# Shaping a nanobody against an acyl carrier protein

Target, an acyl carrier protein from Actinomycetes: MTSSAVPSPADVRSRTRDALRQRLGPLDTVPDETPLPDALGPRYDSLTALECIGLVEAEFGIEVDFIEHDVRHAFRSIAAITGFVHDLLEDQASLRAHR

Starting nanobody: EVQLVESGGGLVQPGGSLRLSCAASGFILDSSYYIHWVRRAPGKGEELVARINLGSGRTYYADSVKGRFTISADISKNTAYLQMNSLRVEDTAVYYCARFPTGPGGLPPGSPLFHWGQGTLVTVSS

Folding the sequences together gives this model.
Amino acid sequence: MTSSAVPSPADVRSRTRDALRQRLGPLDTVPDETPLPDALGPRYDSLTALECIGLVEAEFGIEVDFIEHDVRHAFRSIAAITGFVHDLLEDQASLRAHR
Amino acid sequence: EVQLVESGGGLVQPGGSLRLSCAASGFILDSSYYIHWVRRAPGKGEELVARINLGSGRTYYADSVKGRFTISADISKNTAYLQMNSLRVEDTAVYYCARFPTGPGGLPPGSPLFHWGQGTLVTVSS
Repeated sequence: MTSSAVPSPADVRSRTRDALRQRLGPLDTVPDETPLPDALGPRYDSLTALECIGLVEAEFGIEVDFIEHDVRHAFRSIAAITGFVHDLLEDQASLRAHR
Repeated sequence: EVQLVESGGGLVQPGGSLRLSCAASGFILDSSYYIHWVRRAPGKGEELVARINLGSGRTYYADSVKGRFTISADISKNTAYLQMNSLRVEDTAVYYCARFPTGPGGLPPGSPLFHWGQGTLVTVSS
């Protein structure tokens, strides 16, 4: 295994929650599947969403392609973010392995 | 202190051009960052207009501005730019630049990597 091994979905979830807490505050009462706008209400505006995308990008060292992805769908909830990030990291690891 | 200062806004007729500047101080514009241009029209939320990955040079443009706006940076002047051509009334907004991180690692609360400028007003009116 190289240092590029993909973190488990559970590890991705945990790191996502930690990264988002930096902007959103405590998330203990926010279920994974609940859409973030619904869980957080008016405080989750378009600027906050953009910053949350940036926190996830920085945490995992990824670049979200706004052209190729439905970003609103991919970042709608903690569960959606976890799946999106895990899939992206798997894809990146696969590309590096198949030079 | 980390600062981003936007300038270059003003009143322009439809079809005109403006070049916005985003001058950075207190840090070096380098491969560690994206620069984003975001606009807020009256009564509307924020819209990501353009961003550039300063490491790779890769850019993104909103569909509403694609082909008309160009984001760039001059590292030697520690400044990013938004060239806006063929301006339309719907481009009227306050334009902000922001620094976002490109790399891994947690961000402490209040991280300097999410610094926003004060904005510059662009009014497109006949």

The site combined a helical surface, including target L47, L50, E51, G54, L55, E57 and A58, with a loop running from target E63 to I67. The binder's CDR3 lay against the helical surface, CDR1 and CDR2 met the loop, and framework residues reached both.

Numbering runs sequentially along each chain rather than by an antibody scheme, and all substitutions were in the binder. Every structure and outcome here came from computational prediction, not from an experiment.

## CDR2 and the acidic edge of the site

The first design combined R51→Q, P104→S and G106→R, and was predicted to be strongly affinity-reducing. Binder R51 had formed a salt bridge with target E57, hydrogen-bonded to the backbone of target V64 and rested against target F66. The other two positions had made little or no contact. The variant could not be placed reliably, plausibly because glutamine lacked the charge to pair with target E57.

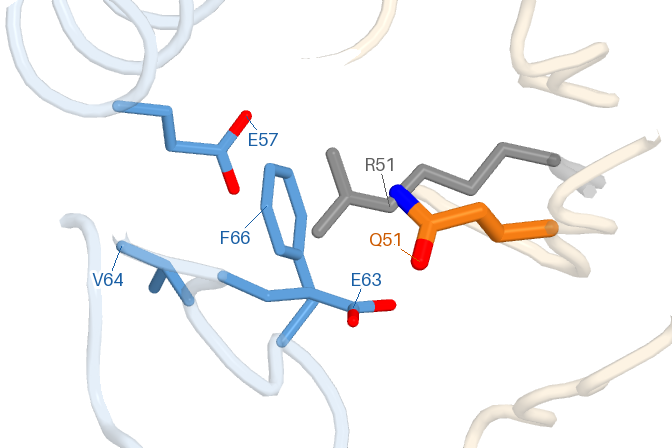
R51→Q is shown with the old side chain in gray, the new one in orange, and target E57, E63, V64 and F66 in blue. The close-ups each come from a single predicted structure, whose polar contacts are dashed; the description keeps to bonds found in a majority of the models.

With Y34→F, N53→S and F114→I, predicted affinity was roughly maintained, and the start remained the running best. Binder positions 34 and 53 gave up their hydrogen bonds to target E63, although F34 still lay against it. Binder I114 kept target L55 and added E51, while contact with target L50 passed from binder H36 to L48. Either those hydrogen bonds mattered little or the new packing offset their loss.

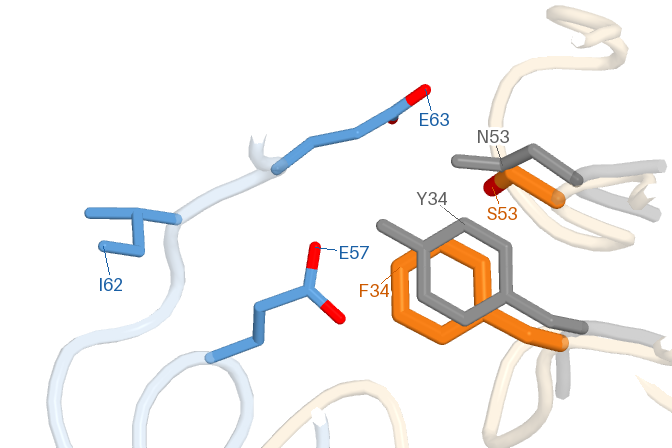
Y34→F and N53→S are shown with target E57, I62 and E63.

For R51→Y alone, the computed verdict was strongly destabilizing for binding. No dependable arrangement of the complex emerged. Tyrosine can donate a hydrogen bond and stack with aromatic rings, but it is bulky and neutral, which suggested that this position needed a flexible, positive side chain facing target E57.

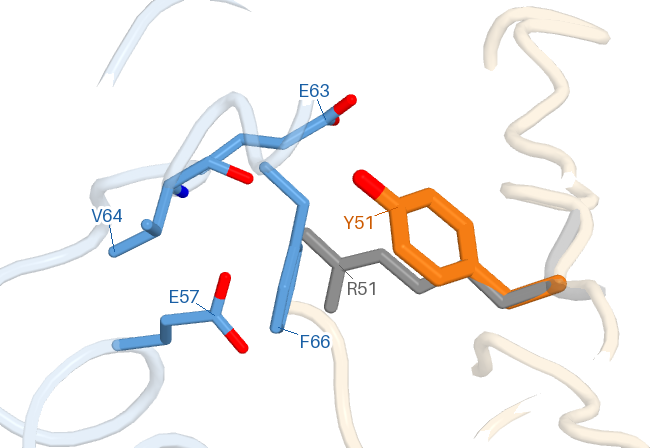
R51→Y is laid onto the earlier design's pose, beside target E57, E63, V64 and F66.

## CDR3 and the helical surface

Together, Y34→L, L107→E and F114→Y were modelled as sharply affinity-reducing. Binder Y34 had engaged target E63, binder L107 had grazed target Q22, and binder F114 had covered target L55. A new charge or hydroxyl near that leucine may have been costly, but the variant's position was too uncertain to tell.

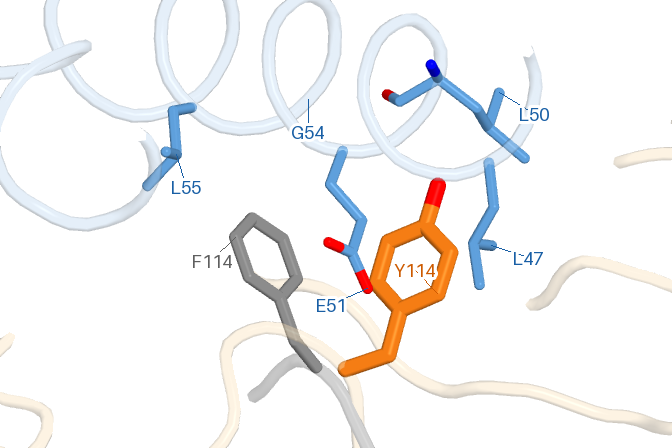
F114→Y is shown with target L47, L50, E51, G54 and L55.

After P101→H, predicted affinity worsened. The proline had sat against target A58, whereas histidine found no steady partner. Binder F100 also lost its packing with target L50 and E51, as did binder Y34 with target E63. New contacts from binder L48 to target L50 and binder L113 to target L55 did not compensate. Proline restricts the backbone, so it may have held neighboring F100 in place.

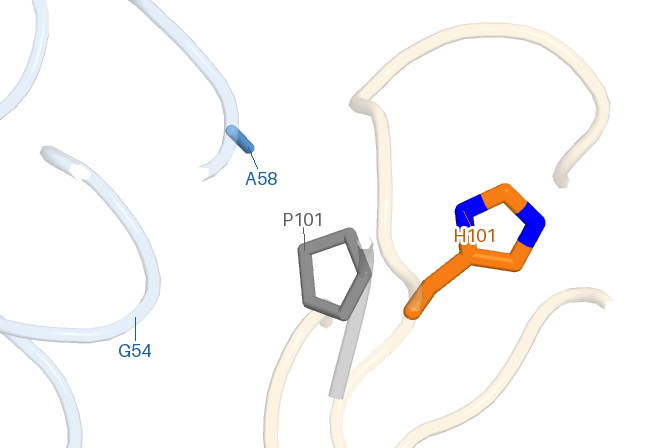
P101→H is shown with target G54 and A58.

The design carrying R58→K, F100→L and G106→T was computed to be destabilizing for binding. Binder F100 had spanned target L50, E51 and G54, but leucine reached only G54. Glycine leaves a shallow hollow on a helix, which a flat ring may fill better. However, the salt bridge from binder position 58 also moved from target E63 to D65, and binder R51 lost its bond to target V64, so the cause was not isolated. Binder position 106 still had no steady contact.

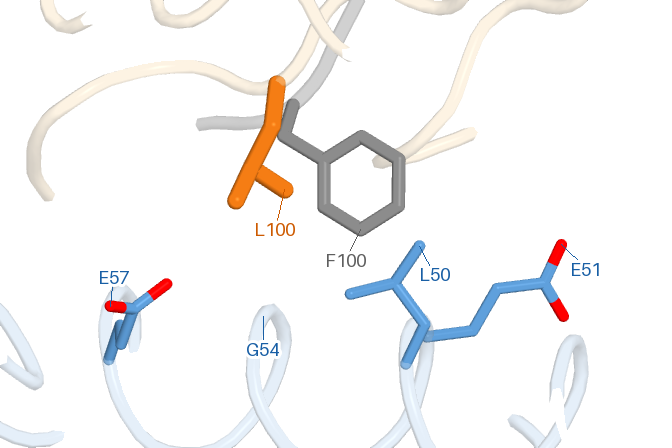
F100→L is shown with target L50, E51, G54 and E57.

The combination N53→S, G103→P and F114→M was predicted to be strongly affinity-reducing. The original residues had, respectively, bonded to target E63, brushed target A58 and covered target L55, and the variant found no convincing fit. Since N53→S had been tolerated in another combination, suspicion fell on the proline's backbone constraint or the flexible methionine.

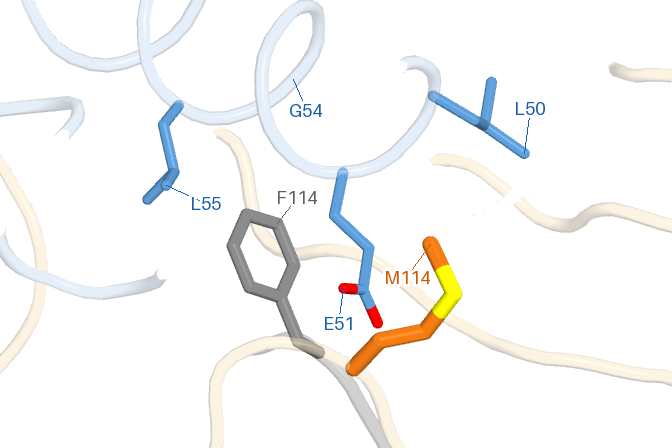
F114→M is shown with target L50, E51, G54 and L55.

With L113→I alone, predicted affinity improved, and this design became the running best. Leucine had made no steady contact, while isoleucine settled against target Q22 and L55. The two are isomers, so the gain probably came from shape: branching closer to the backbone may have helped present the side chain to the target.

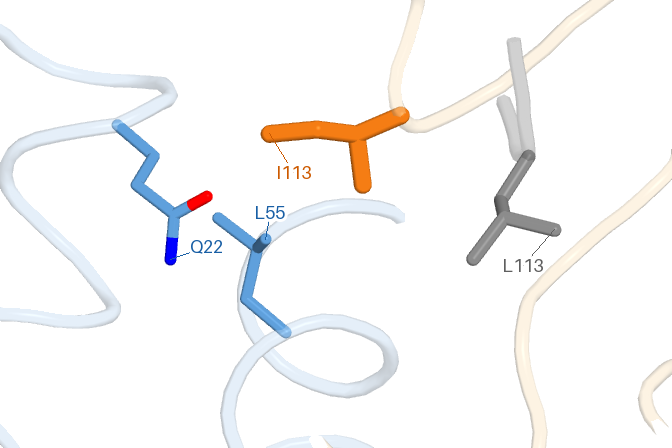
L113→I is shown with target Q22 and L55.

## The surface around target G54 and A58

On that background, R58→K, F100→D and G103→S were modelled as severely destabilizing for binding. Binder R58 had paired with target E63, and binder G103 had only skimmed target A58. The variant had no reliable placement. Aspartate would have put a negative charge where the phenyl ring had met target L50, E51 and G54, a likely mismatch with both the leucine and the glutamate.

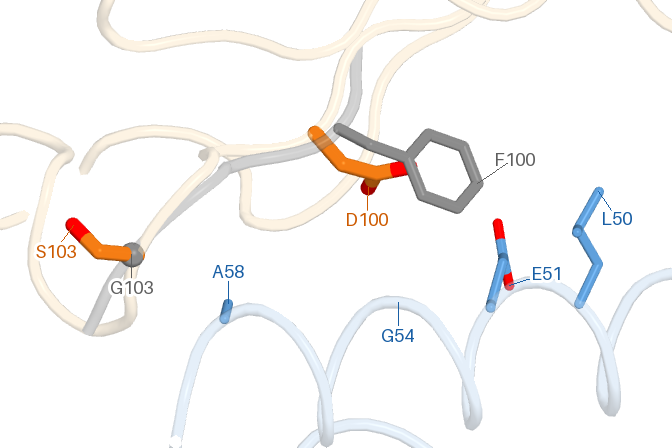
F100→D and G103→S are laid onto the earlier design's pose, beside target L50, E51, G54 and A58.

The pair R58→Y and F100→W was computed to be strongly affinity-reducing. The complex was again poorly defined. Tryptophan may have been too large for the space over target G54, although tyrosine also removed the charge that had paired with target E63.

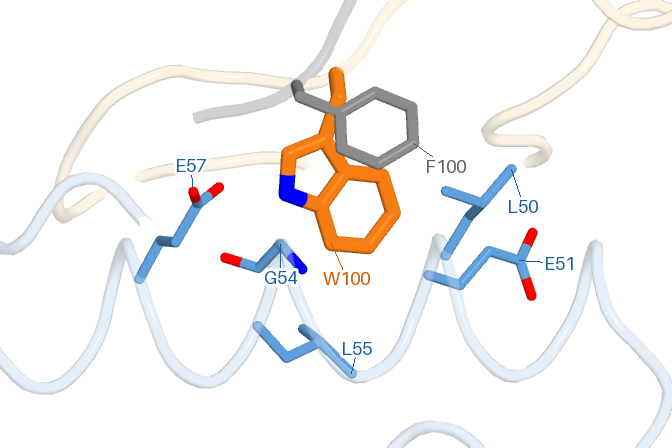
F100→W is shown with target L50, E51, G54, L55 and E57.

With R58→K, F100→V and the reversal I113→L, predicted affinity worsened greatly. Valine kept none of the phenylalanine's steady contacts. Binder L113 met target G54 and L55 but not Q22, and binder K58 again paired with target D65 instead of E63. Thinner packing on the helical surface was a reasonable explanation.

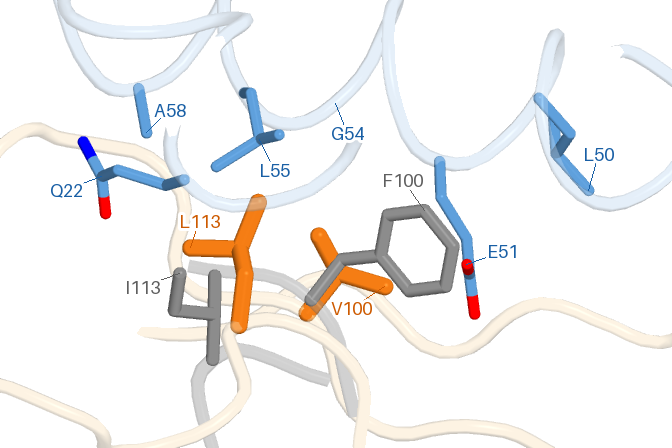
I113→L and F100→V are shown with target Q22, L50, E51, G54, L55 and A58.

For Y34→R, S56→I and P101→G, the modelled verdict was strongly destabilizing for binding. Binder Y34 had leaned on target E63, while binder S56 and P101 had lightly touched target E63 and A58, respectively. No trustworthy complex formed, despite the added positive charge near a glutamate. Glycine may have loosened CDR3, but its effect could not be separated from the others.

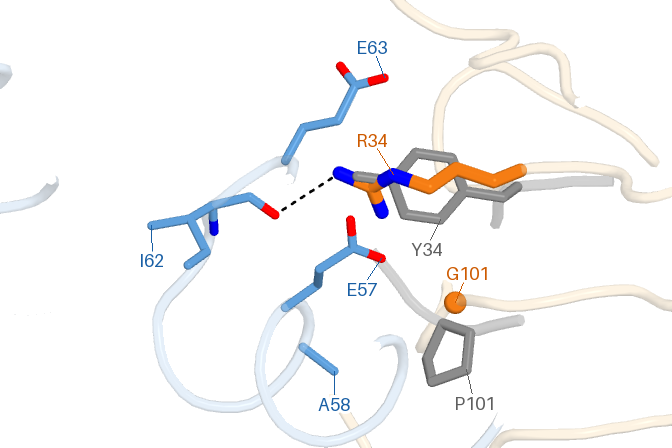
Y34→R and P101→G are shown with target E57, A58, I62 and E63.

P101→S with G103→F was predicted to be affinity-reducing. Both positions stayed at the fringe of target A58, so the added ring gained no real packing, and binder I113 lost target Q22. That distant loss was consistent with a change in the shape of CDR3.

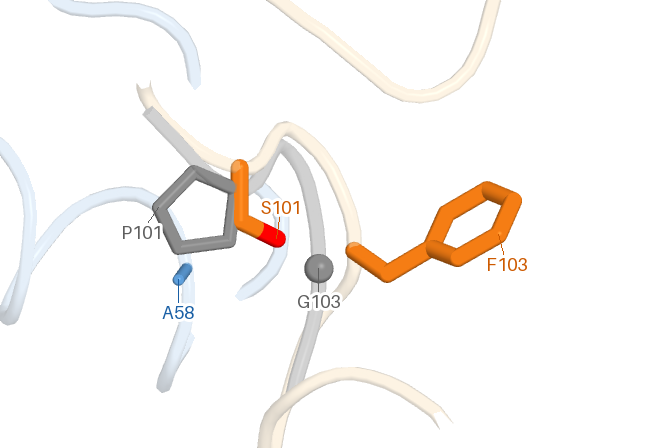
P101→S and G103→F are shown with target A58.

## Target E57 and the adjoining loop

After Y34→F and R51→K, predicted affinity improved, and both substitutions joined I113 in the running best. Lysine kept the salt bridge to target E57 and the hydrogen bond to the target V64 backbone, while binder F34 stayed against target E63. Binder positions 51 and 60 both lost contact with target F66. In exchange, binder V38 met target L50, and target E63 gained packing from binder N53 and a hydrogen bond from binder Y60.

Unlike glutamine and tyrosine, lysine preserved the positive charge, which probably explained why it was tolerated. The gain itself could not be assigned to either substitution alone.

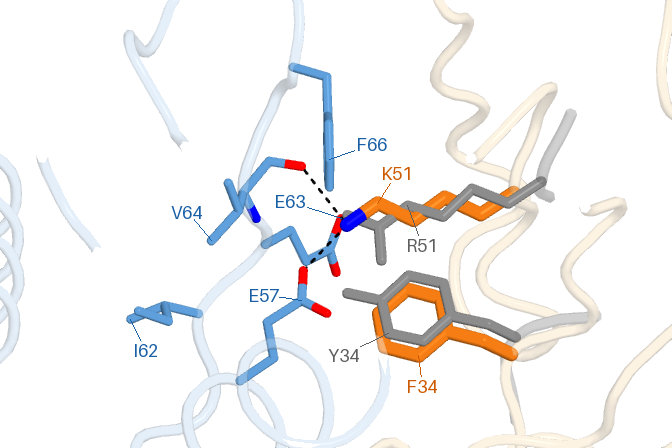
R51→K and Y34→F are shown with target E57, I62, E63, V64 and F66.

## The middle of CDR3

G103→S alone was computed to be about neutral for binding and was not kept. Serine, like glycine, only skimmed target A58, so there appeared to be room for a small side chain but little for it to do.

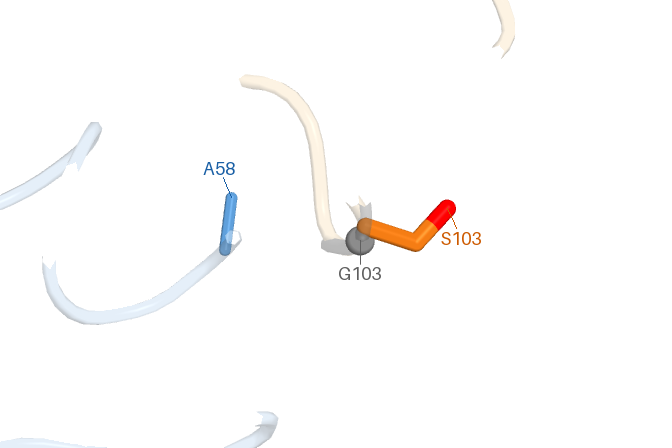
G103→S is shown with target A58.

T102→I with G103→S was modelled as roughly affinity-neutral, leaving the running best unchanged. Isoleucine, like threonine, made only glancing contact with target E57 and A58, and the serine remained peripheral. Binder E46 gained a hydrogen bond to the backbone of target L47, while binder P101 lost packing with target A58. Extra hydrophobicity seemed to offer little where it was not buried.

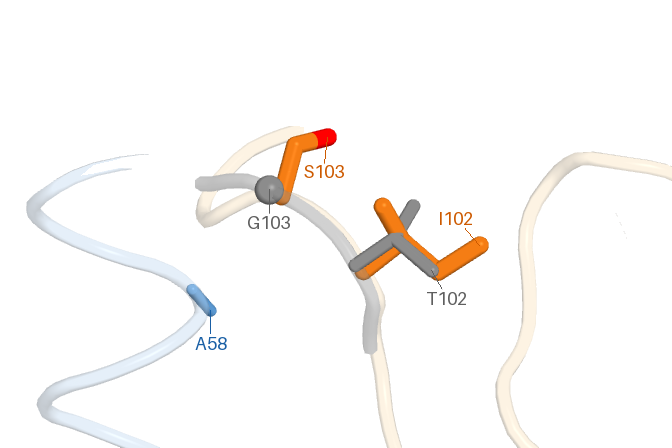
T102→I and G103→S are shown with target A58.

With G103→S, P104→L and G105→P, predicted affinity improved, and all three entered the running best. Binder P104 had merely grazed target A58 and E59, whereas leucine nestled among target A19, L55, A58 and E59. Binder S103 stayed marginal, and P105 made no steady contact. The gain came despite losing the binder R58 salt bridge to target E63, binder F100's contact with target L50 and binder P101's with target A58. Leucine's reach into a largely nonpolar patch was the likeliest cause, perhaps helped by a stiffer loop, but neither it nor the new proline was tested alone.

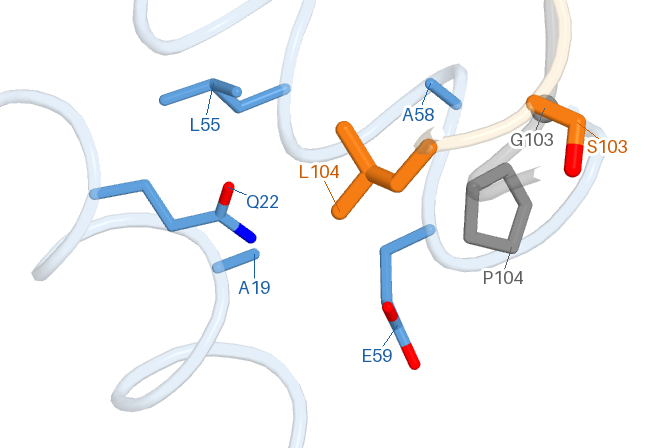
P104→L and G103→S are shown with target A19, Q22, L55, A58 and E59.

## The interface as a whole

The best design overall carried Y34→F, R51→K, G103→S, P104→L, G105→P and L113→I. It was predicted to bind far better than the start, with a confidently modelled interface.

Final nanobody: EVQLVESGGGLVQPGGSLRLSCAASGFILDSSYFIHWVRRAPGKGEELVAKINLGSGRTYYADSVKGRFTISADISKNTAYLQMNSLRVEDTAVYYCARFPTSLPGLPPGSPIFHWGQGTLVTVSS

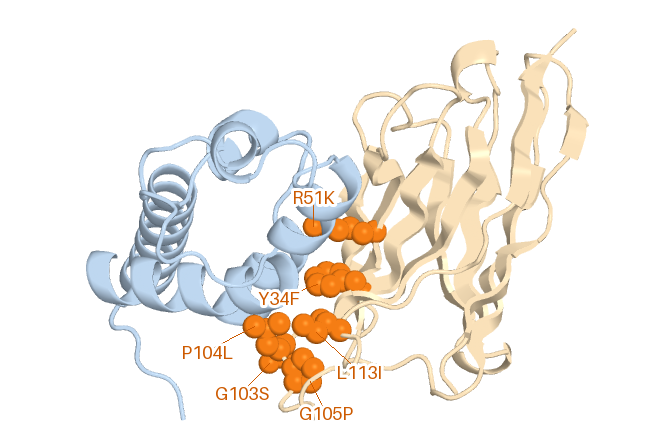
The final complex is shown with the target in pale blue, the binder in pale orange, and side chains that differ from the start as orange spheres.

At the acidic edge, the predictions favored lysine or arginine at binder position 51, reaching target E57 and the V64 backbone. Binder F34, N53 and Y60 surrounded target E63, and position 34 did not need a hydroxyl.

On the helical surface, they favored well-fitted hydrophobic side chains: binder F100 over target E51 and G54, and binder L104, I113 and F114 around target L55. The unchanged framework contributed too, with binder E46 hydrogen-bonded to target S46, binder W116 against target L47 and E51, and binder L48 on target F66.

The predictions argued against a neutral residue at binder position 51 and against replacing binder P101. Replacing binder F100 also looked unfavorable, though it was always changed alongside R58. At binder position 103, glycine or serine was the safer choice, since phenylalanine and proline appeared only in designs predicted to bind less well.